# Antibody Fv design against a Cytophagia carboxypeptidase regulatory-like domain

The target was a carboxypeptidase regulatory-like domain-containing protein from Cytophagia, possibly a single domain of it.

Target sequence: MKRLLMIVLLAGAAMAMPNEAEAQIFSTKLRLTVLDELGNIVKGAEVALYKTEADYAREENPVQEPMLTDQKGRVTFKKLTPMSYWVVVRKGDKDNAGGGEIVSKLEEGKLNKANVVISDGL

Starting antibody Fv: VH: QVQLVQSGAEVKKPGSSVKVSCKASGYTFEDYGLHWVRQAPGQGLEWIGVIMLLLDLTAYNQKFKGRATITADKSTSTAYMELSSLRSEDTAVYYCARNPNSDDYDPPSGSVWGQGTLVTVSS VL: QIQLTQSPSSLSASVGDRVTITCSASSSVKSIYWYQQKPGKAPKAWIYKASNLISGVPSRFSGSGSGTDYTLTISSLQPEDFATYYCQQASFNSSTFGGGTKVEIK

Predicted starting complex, target first:
């Protein structure tokens, strides 16, 4: 029993993560990091999530208000349903077509992380 | 100011390996992709590969199939390129480079290249 | 893999001449970057996204093109423009350089 608790506390040694971070994440969250095709972070990119391919294709009915990436090229969506999402990312003439269009089913109650690459359209 | 400083010249025998270092300063190391490019004497530029530091992902020119390994140590802002099974045709100047940000809104100025590292492979 | 063919491989021109260098891609690319390299020096970024001059590049330089065909033009060649010019394409997980164009002044 005590050993099982110490295995859970392996977060402190092997997959150590602050217990505070997990305790604060009761909602399902998704953090997206946006990069360009040269591997540079993209600040101020607009990110939208969609529940369905149809909504994604029309860019209608985003699950939440679209958000802009911060100074690290990141955005975090909170209070998500633990499902798969379609993603649209845009900055100027760049978008994420062919660079990561769907995020796999999110793990419930955790901070899920994914990366998206944007590039120029042709 | 942004700088990329590379390790010194190397003389190697065929079949050995070389590991070139590239220390970055003056910018947030993980915010940019870092590329490796070589130039044989009297020849053009040849792309070796890239490390996308935020993702911990690498991509390579197929020509270097399994011979090139690009790594980085984020704590020291240093990237490395190792080339194994060296041949005489691997004699070149090896550069690390950060490409220009094509985004309009907050440029660090231009591309930055290291000074180059001459690797000579002699039989 | 995308190949970039630069033309000509070298040229000789007089001060004041208009010089045009081409970069042709084997298939459509999203954009082209141009570099200037002088002997014994690392390359310098010159033009990004086909047509945008890097800060400090003289206005006699211009770039144009889309799809497979791109050009770099020097409207009035100066002695300091004596260099080799390279085009580059990049995509997710790959990049290619052109073979270079050496510009020599007569």
């Amino acid at each position: 029993m005590k050993r099982l608790l110490m295995i859970v506390l392996l977060a402190g040694a092997a997959m150590a993560m602050p217990n505070e971070a997990e305790a604060q994440i009761f909602s399902t969250k998704l953090r997206l990091t946006v990069l360009d095709e040269l591997g540079n972070i993209v600040k101020g990119a607009e990110v939208a999530l969609y529940k369905t391919e149809a909504d994604y294709a029309r860019e209608e009915n985003p699950v939440q208000e679209p958000m802009l990436t911060d100074q690290k090229g990141r955005v975090t969506f909170k209070k998500l349903t633990p499902m798969s999402y379609w993603v649209v990312v845009r900055k100027g003439d760049k978008d994420n077509a062919g660079g990561g269009e769907i995020v796999s089913k999110l793990e419930e109650g955790k901070l899920n992380k994914a990366n998206v690459v944007i590039s120029d359209g042709l | 100011q942004v700088q990329l400083v590379q390790s010194g010249a190397e003389v190697k025998k065929p079949g050995s390996s070389v590991k070139v270092s590239c220390k970055a300063s003056g910018y947030t190391f993980e915010d940019y992709g870092l590329h490796w490019v070589r130039q044989a004497p009297g020849q053009g530029l040849e792309w070796i590969g890239v490390i996308m530091l935020l993702l911990d992902l690498t991509a390579y020119n197929q020509k270097f199939k399994g011979r090139a390994t690009i790594t980085a140590d984020k704590s020291t802002s240093t990237a490395y390129m190792e080339l194994s099974s060296l041949r005489s045709e691997d004699t070149a100047v090896y550069y690390c480079a950060r490409n220009p940000n094509s985004d309009d809104y907050d440029p660090p100025s231009g591309s930055v290249w290291g000074q180059g590292t001459l690797v000579t492979v002699s039989s | 893999q995308i190949q970039l063919t630069q033309s000509p491989s070298s040229l000789s021109a007089s001060v004041g001449d208009r010089v045009t260098i081409t970069c042709s891609a084997s298939s459509s690319v999203k954009s082209i970057y141009w570099y200037q390299q002088k002997p014994g020096k690392a390359p310098k970024a010159w033009i990004y996204k086909a047509s945008n001059l890097i800060s400090g590049v003289p206005s006699r330089f211009s770039g144009s093109g889309s799809g497979t065909d791109y050009t770099l033009t020097i409207s009035s060649l100066q002695p300091e423009d004596f260099a080799t010019y390279y085009c580059q394409q990049a995509s997710f997980n790959s990049s290619t350089f052109g073979g270079g164009t050496k510009v020599e002044i007569k």

The site centred on the target loop from Asp36 to Ile41. Around it lay strand residues such as Leu35, Arg74 and Val117, several lysines, and Asp120. Numbering is sequential along each chain and follows no antibody scheme.

All structures and binding effects were computed rather than measured, and may be mistaken. Each candidate was made from the baseline, the best design up to that point, and compared with it.

## Heavy-chain CDR-H1 and CDR-H3 around target Asn40

The heavy-chain G33A candidate was predicted to outperform the baseline in binding. Gly33 had hydrogen bonded through its backbone to target Gly39 and Asn40. Alanine kept the Asn40 bond and packed against Gly39 in place of the other, suggesting that its methyl filled a small gap. Heavy-chain Asp31 also gained a salt bridge to target Lys43, and heavy-chain Leu54 reached target Lys72. G33A was carried forward.

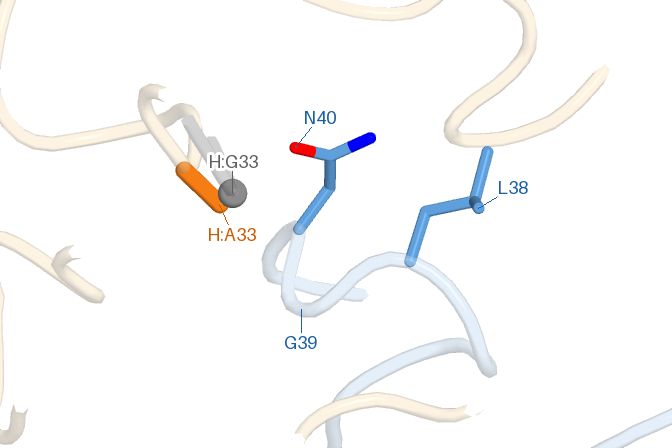
Heavy-chain G33A beside target Leu38, Gly39 and Asn40, with the old side chain gray, the new one orange and target residues blue. The close-ups each come from a single predicted structure, whose polar contacts are dashed; only those that persist from model to model count as bonds in the text.

The predicted outcome of heavy-chain S102E was no real change in binding. Serine had rested against target Asn40, whereas glutamate lay against target Lys91 and Lys94 and formed a salt bridge with the latter. The cost of desolvating the charges may have cancelled their attraction. Serine stayed.

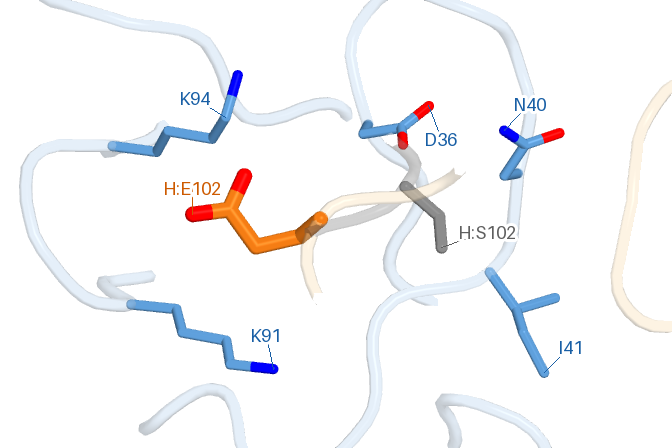
Heavy-chain S102E with target Asn40, Lys91 and Lys94.

Heavy-chain A33L loosened the binder's modelled grip. Alanine had fitted against target Gly39 and Asn40, but with leucine the complex could not be placed reliably. The space probably had room for a methyl and little more, and alanine was retained.

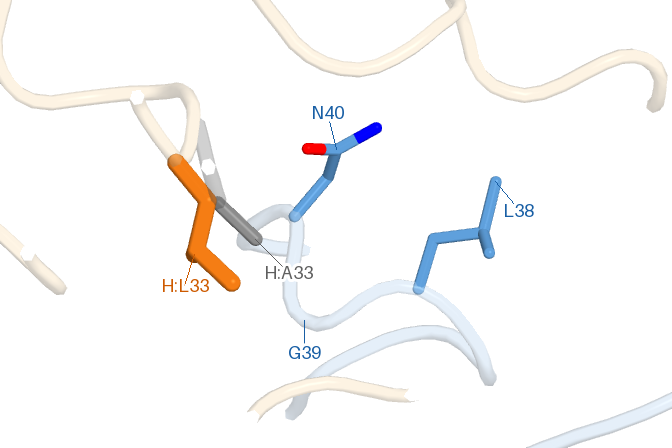
Heavy-chain A33L with target Leu38, Gly39 and Asn40.

The heavy-chain Y32F candidate paralleled the baseline in computed binding. Tyrosine had only grazed target Asn40, and phenylalanine packed against it, so the hydroxyl appeared dispensable. The substitution was not adopted.

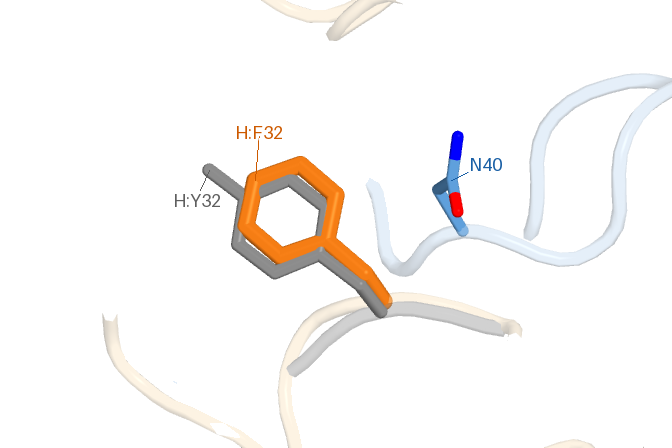
Heavy-chain Y32F with target Asn40.

## The light-chain loops and heavy-chain CDR-H1

Light-chain S91T was predicted to make no real difference to binding. Serine and threonine both merely brushed target Glu37, which apparently left the added methyl little to do. The baseline stood.

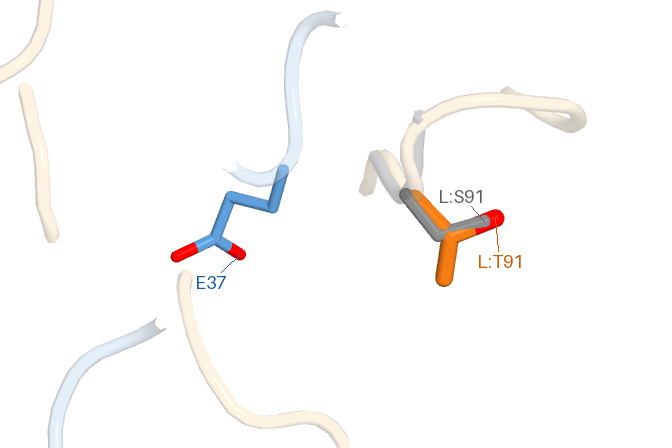
Light-chain S91T with target Glu37.

The binder was next altered by heavy-chain Y32T and light-chain S28R, and its predicted grip loosened greatly. The original residues had made only glancing contact, with target Asn40 and Leu122 respectively, and the candidate gave no trustworthy bound structure. Losing the aromatic ring may have unsettled CDR-H1, but neither substitution was tested alone. Both were dropped.

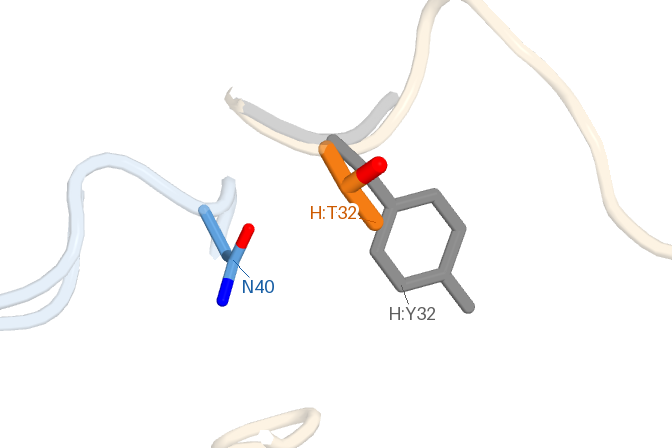
Heavy-chain Y32T with target Asn40.

The candidate with light-chain A90F and F92I surpassed the baseline in modelled binding. Ala90 had scarcely reached target Glu37 and Leu38, while Phe90 packed against Leu38. Phe92 had contacted target Val117 and made a backbone hydrogen bond to Glu37. Ile92 gave up that bond and covered both Leu35 and Val117.

Heavy-chain Asn99 also gained hydrogen bonds to target Asn40 and the Leu38 backbone, while heavy-chain Asp31, His35 and Met52 lost contacts with target Lys72, Leu38 and Gly39 respectively. Better burial of the target's hydrophobic side chains plausibly explained the gain, although the credit could not be divided. Both substitutions entered the baseline.

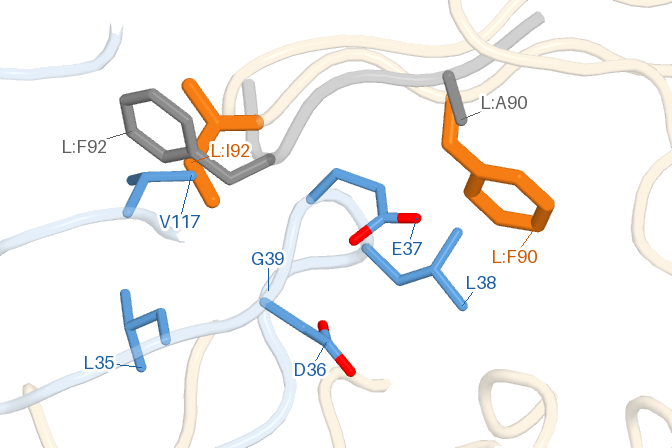
Light-chain A90F and F92I with target Leu35, Glu37, Leu38 and Val117.

## Heavy-chain contacts from target Leu38 to Arg74

The computed outcome of heavy-chain L54I was a gain in binding. Isoleucine kept leucine's packing against target Ile41, Lys72 and Arg74, and its backbone added a hydrogen bond to Arg74. Branching nearer the main chain may have positioned the loop for that bond. L54I was kept.

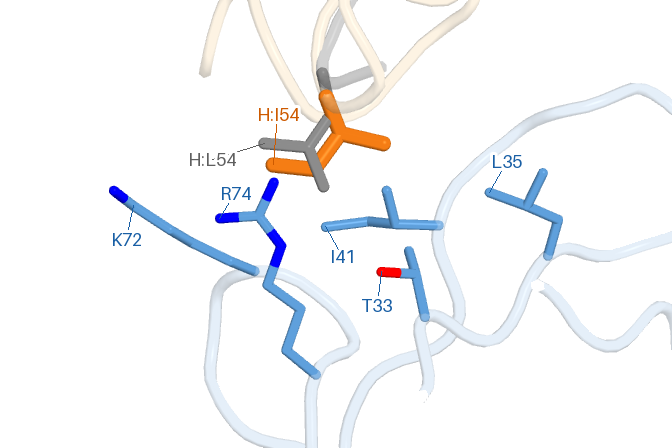
Heavy-chain L54I with target Ile41, Lys72 and Arg74.

Heavy-chain D31S left the predicted grip about as it was. Serine preserved the backbone hydrogen bond and packing with target Ile41 but lost the salt bridge to Lys43. Either that bridge was worth little, or new hydrogen bonds from heavy-chain Ser102 and Tyr105 to target Asn40 and Ile41 compensated. Aspartate remained.

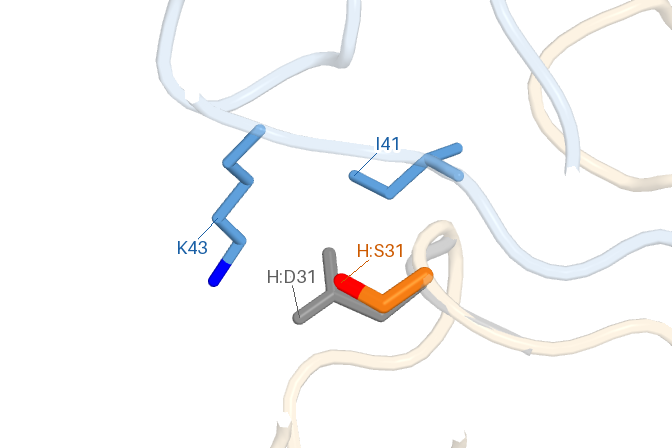
Heavy-chain D31S with target Ile41 and Lys43, the old binder overlaid on the new pose.

The heavy-chain P100T candidate fell far below the baseline in predicted binding. Proline had packed against target Leu38 and hydrogen bonded through its backbone to Asn40, and threonine hardly met either. Neighbouring heavy-chain Asn99 lost its side-chain hydrogen bonds to the same residues, though its backbone gained one to Asn40. Proline's rigid ring probably held this stretch of CDR-H3 in shape, and it was retained.

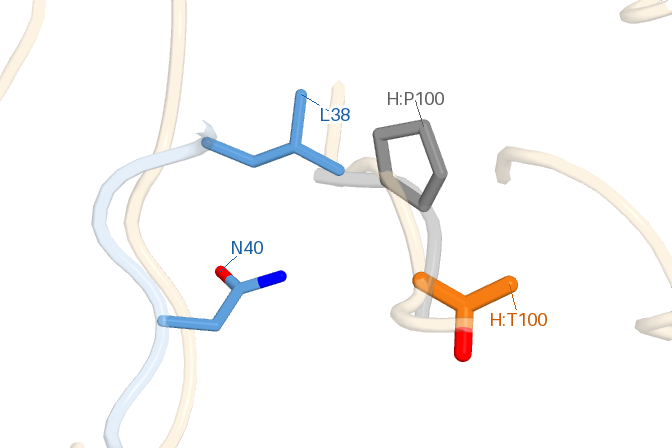
Heavy-chain P100T with target Leu38 and Asn40.

## The charged rim and adjoining loops

The expected outcome of heavy-chain D31R with heavy-chain L55H was a large loss of binding. Arg31 kept the contacts with target Ile41 but lost the Lys43 salt bridge, bringing positive charge to a lysine-rich edge. Leu55 had packed against target Thr33, Leu35 and Asn115, whereas histidine hydrogen bonded to Thr33 and Asn115 and left Leu35. Since D31S had tolerated losing the bridge, charge repulsion or lost hydrophobic contact seemed likelier causes. Neither substitution was kept.

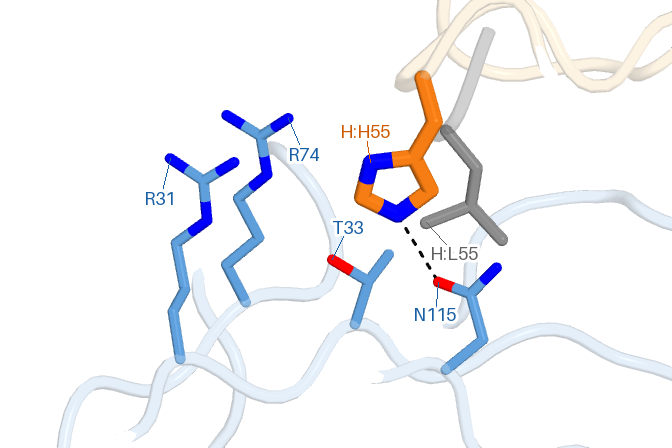
Heavy-chain L55H with target Thr33, Arg74 and Asn115, the old binder overlaid on the new pose.

Heavy-chain Y32H and light-chain K49E together weakened the modelled grip sharply. His32 added a hydrogen bond to tyrosine's packing against target Asn40, but heavy-chain Asn99 and Pro100 lost their bonds to that residue. Light-chain Lys49 had formed a salt bridge with target Asp120. Glutamate paired with target Lys94 instead, yet sat close to Asp120, which probably repelled it. The pair was discarded.

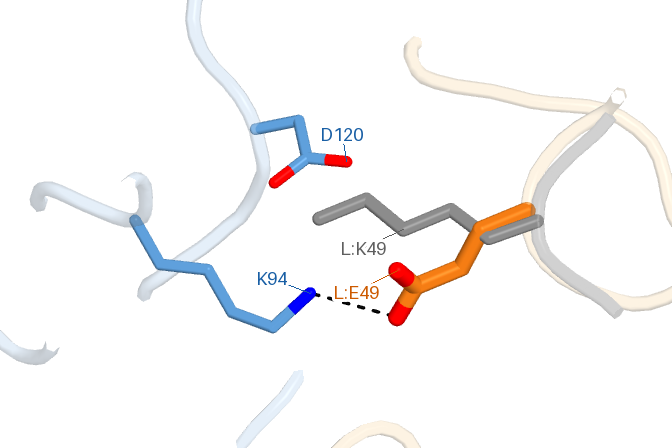
Light-chain K49E with target Lys94 and Asp120, the old binder overlaid on the new pose.

The candidate with heavy-chain Y32H alone underperformed the baseline in predicted binding. Histidine exchanged packing against target Asn40 for a hydrogen bond, and heavy-chain Asn99 also lost its packing there. A six-membered ring, as in tyrosine or phenylalanine, seemed to fit better. The loss was smaller than the pair's, implying that light-chain K49E had added harm. Tyrosine stayed.

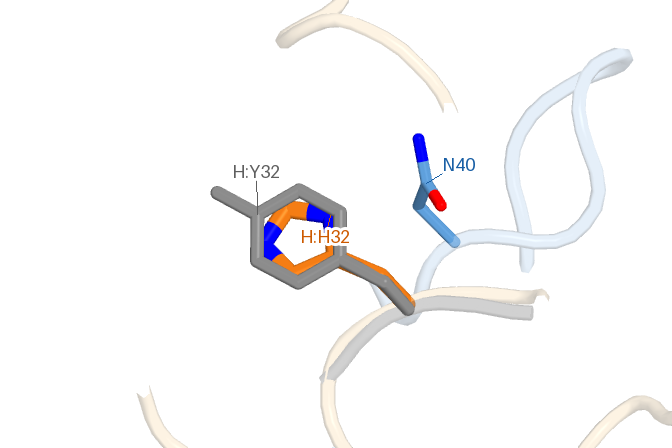
Heavy-chain Y32H with target Asn40.

Heavy-chain E30H brought no real change in computed binding. Glutamate had only skimmed target Ile41 and Lys72. Histidine leaned on Lys72, a contact perhaps too peripheral to matter, and it was not carried forward.

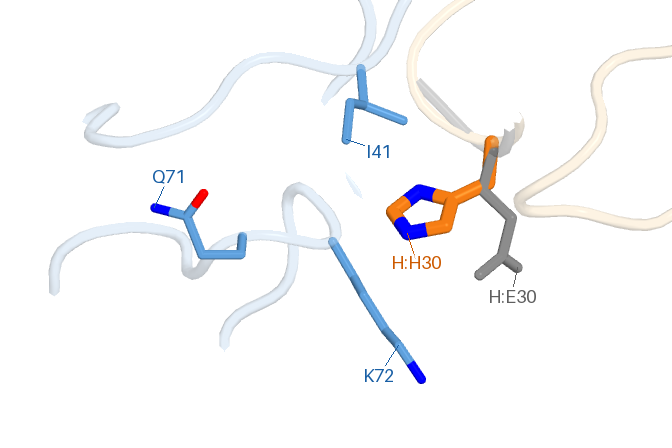
Heavy-chain E30H with target Ile41, Gln71 and Lys72.

With heavy-chain D31F and light-chain K49G, the predicted grip became much looser. Phe31 kept the contacts with target Ile41 and reached Gln71 and Lys72, but gave up the Lys43 salt bridge. Gly49 lost the bridge to target Asp120 and made no lasting contact, and heavy-chain Asn99 lost its hydrogen bonds to target Leu38 and Asn40. The result again suggested that light-chain Lys49 mattered, though D31F could have contributed. Both were dropped.

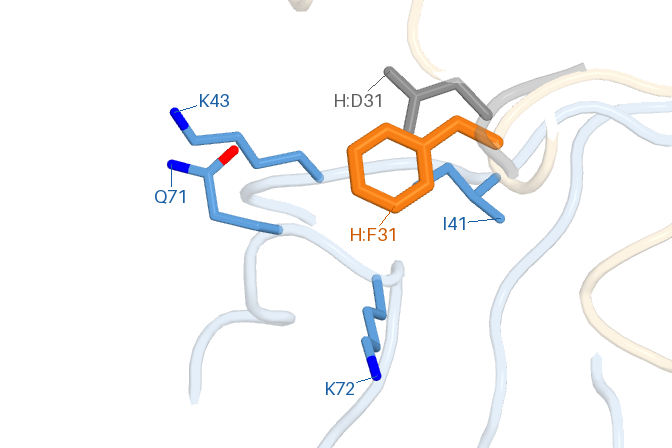
Heavy-chain D31F with target Ile41, Lys43, Gln71 and Lys72.

The heavy-chain Y105P candidate matched the baseline in expected binding. Neither residue held a consistent contact with the target, which probably explained the tolerance for so different a side chain. The baseline was unchanged.

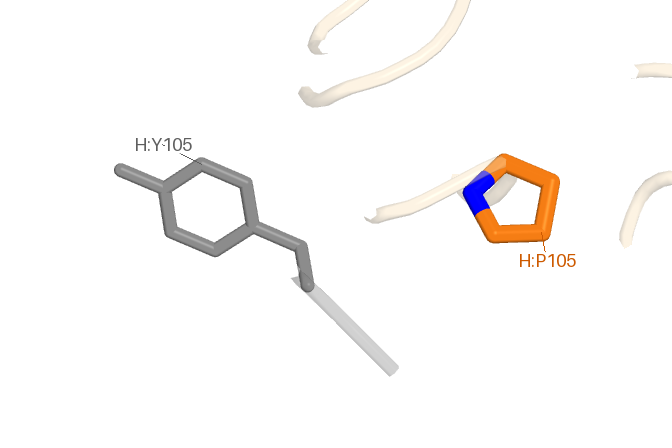
Heavy-chain Y105P, the old binder overlaid on the new pose.

## The whole interface

The best design carried heavy-chain G33A and L54I with light-chain A90F and F92I. It was predicted to bind far better than the start, and its interface was modelled with confidence.

Final sequence: VH: QVQLVQSGAEVKKPGSSVKVSCKASGYTFEDYALHWVRQAPGQGLEWIGVIMLILDLTAYNQKFKGRATITADKSTSTAYMELSSLRSEDTAVYYCARNPNSDDYDPPSGSVWGQGTLVTVSS VL: QIQLTQSPSSLSASVGDRVTITCSASSSVKSIYWYQQKPGKAPKAWIYKASNLISGVPSRFSGSGSGTDYTLTISSLQPEDFATYYCQQFSINSSTFGGGTKVEIK

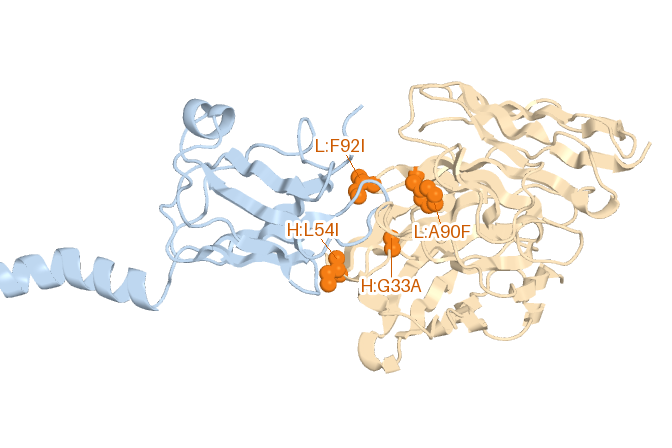
The final complex, with the target pale blue, the binder pale orange and side chains that differ from the start as orange spheres.

The predictions favored a close fit around target Leu38, Gly39 and Asn40. On the heavy chain, that meant alanine at 33, tyrosine or phenylalanine at 32, and proline at 100 beside a hydrogen-bonding Asn99. They also favored hydrophobic cover: light-chain Phe90 and Ile92, tested as a pair, over target Leu38, Leu35 and Val117, and heavy-chain Ile54 against target Ile41 and Arg74. Paired substitutions gave less direct support for keeping heavy-chain Leu55 on target Leu35 and a positive light-chain residue 49 opposite target Asp120.

New contacts with the target's rim lysines from heavy-chain positions 30 and 102 brought no predicted benefit. The predictions argued against bulk at heavy-chain 33, histidine at heavy-chain 32, replacing heavy-chain Pro100 with threonine, and a negative charge at light-chain 49.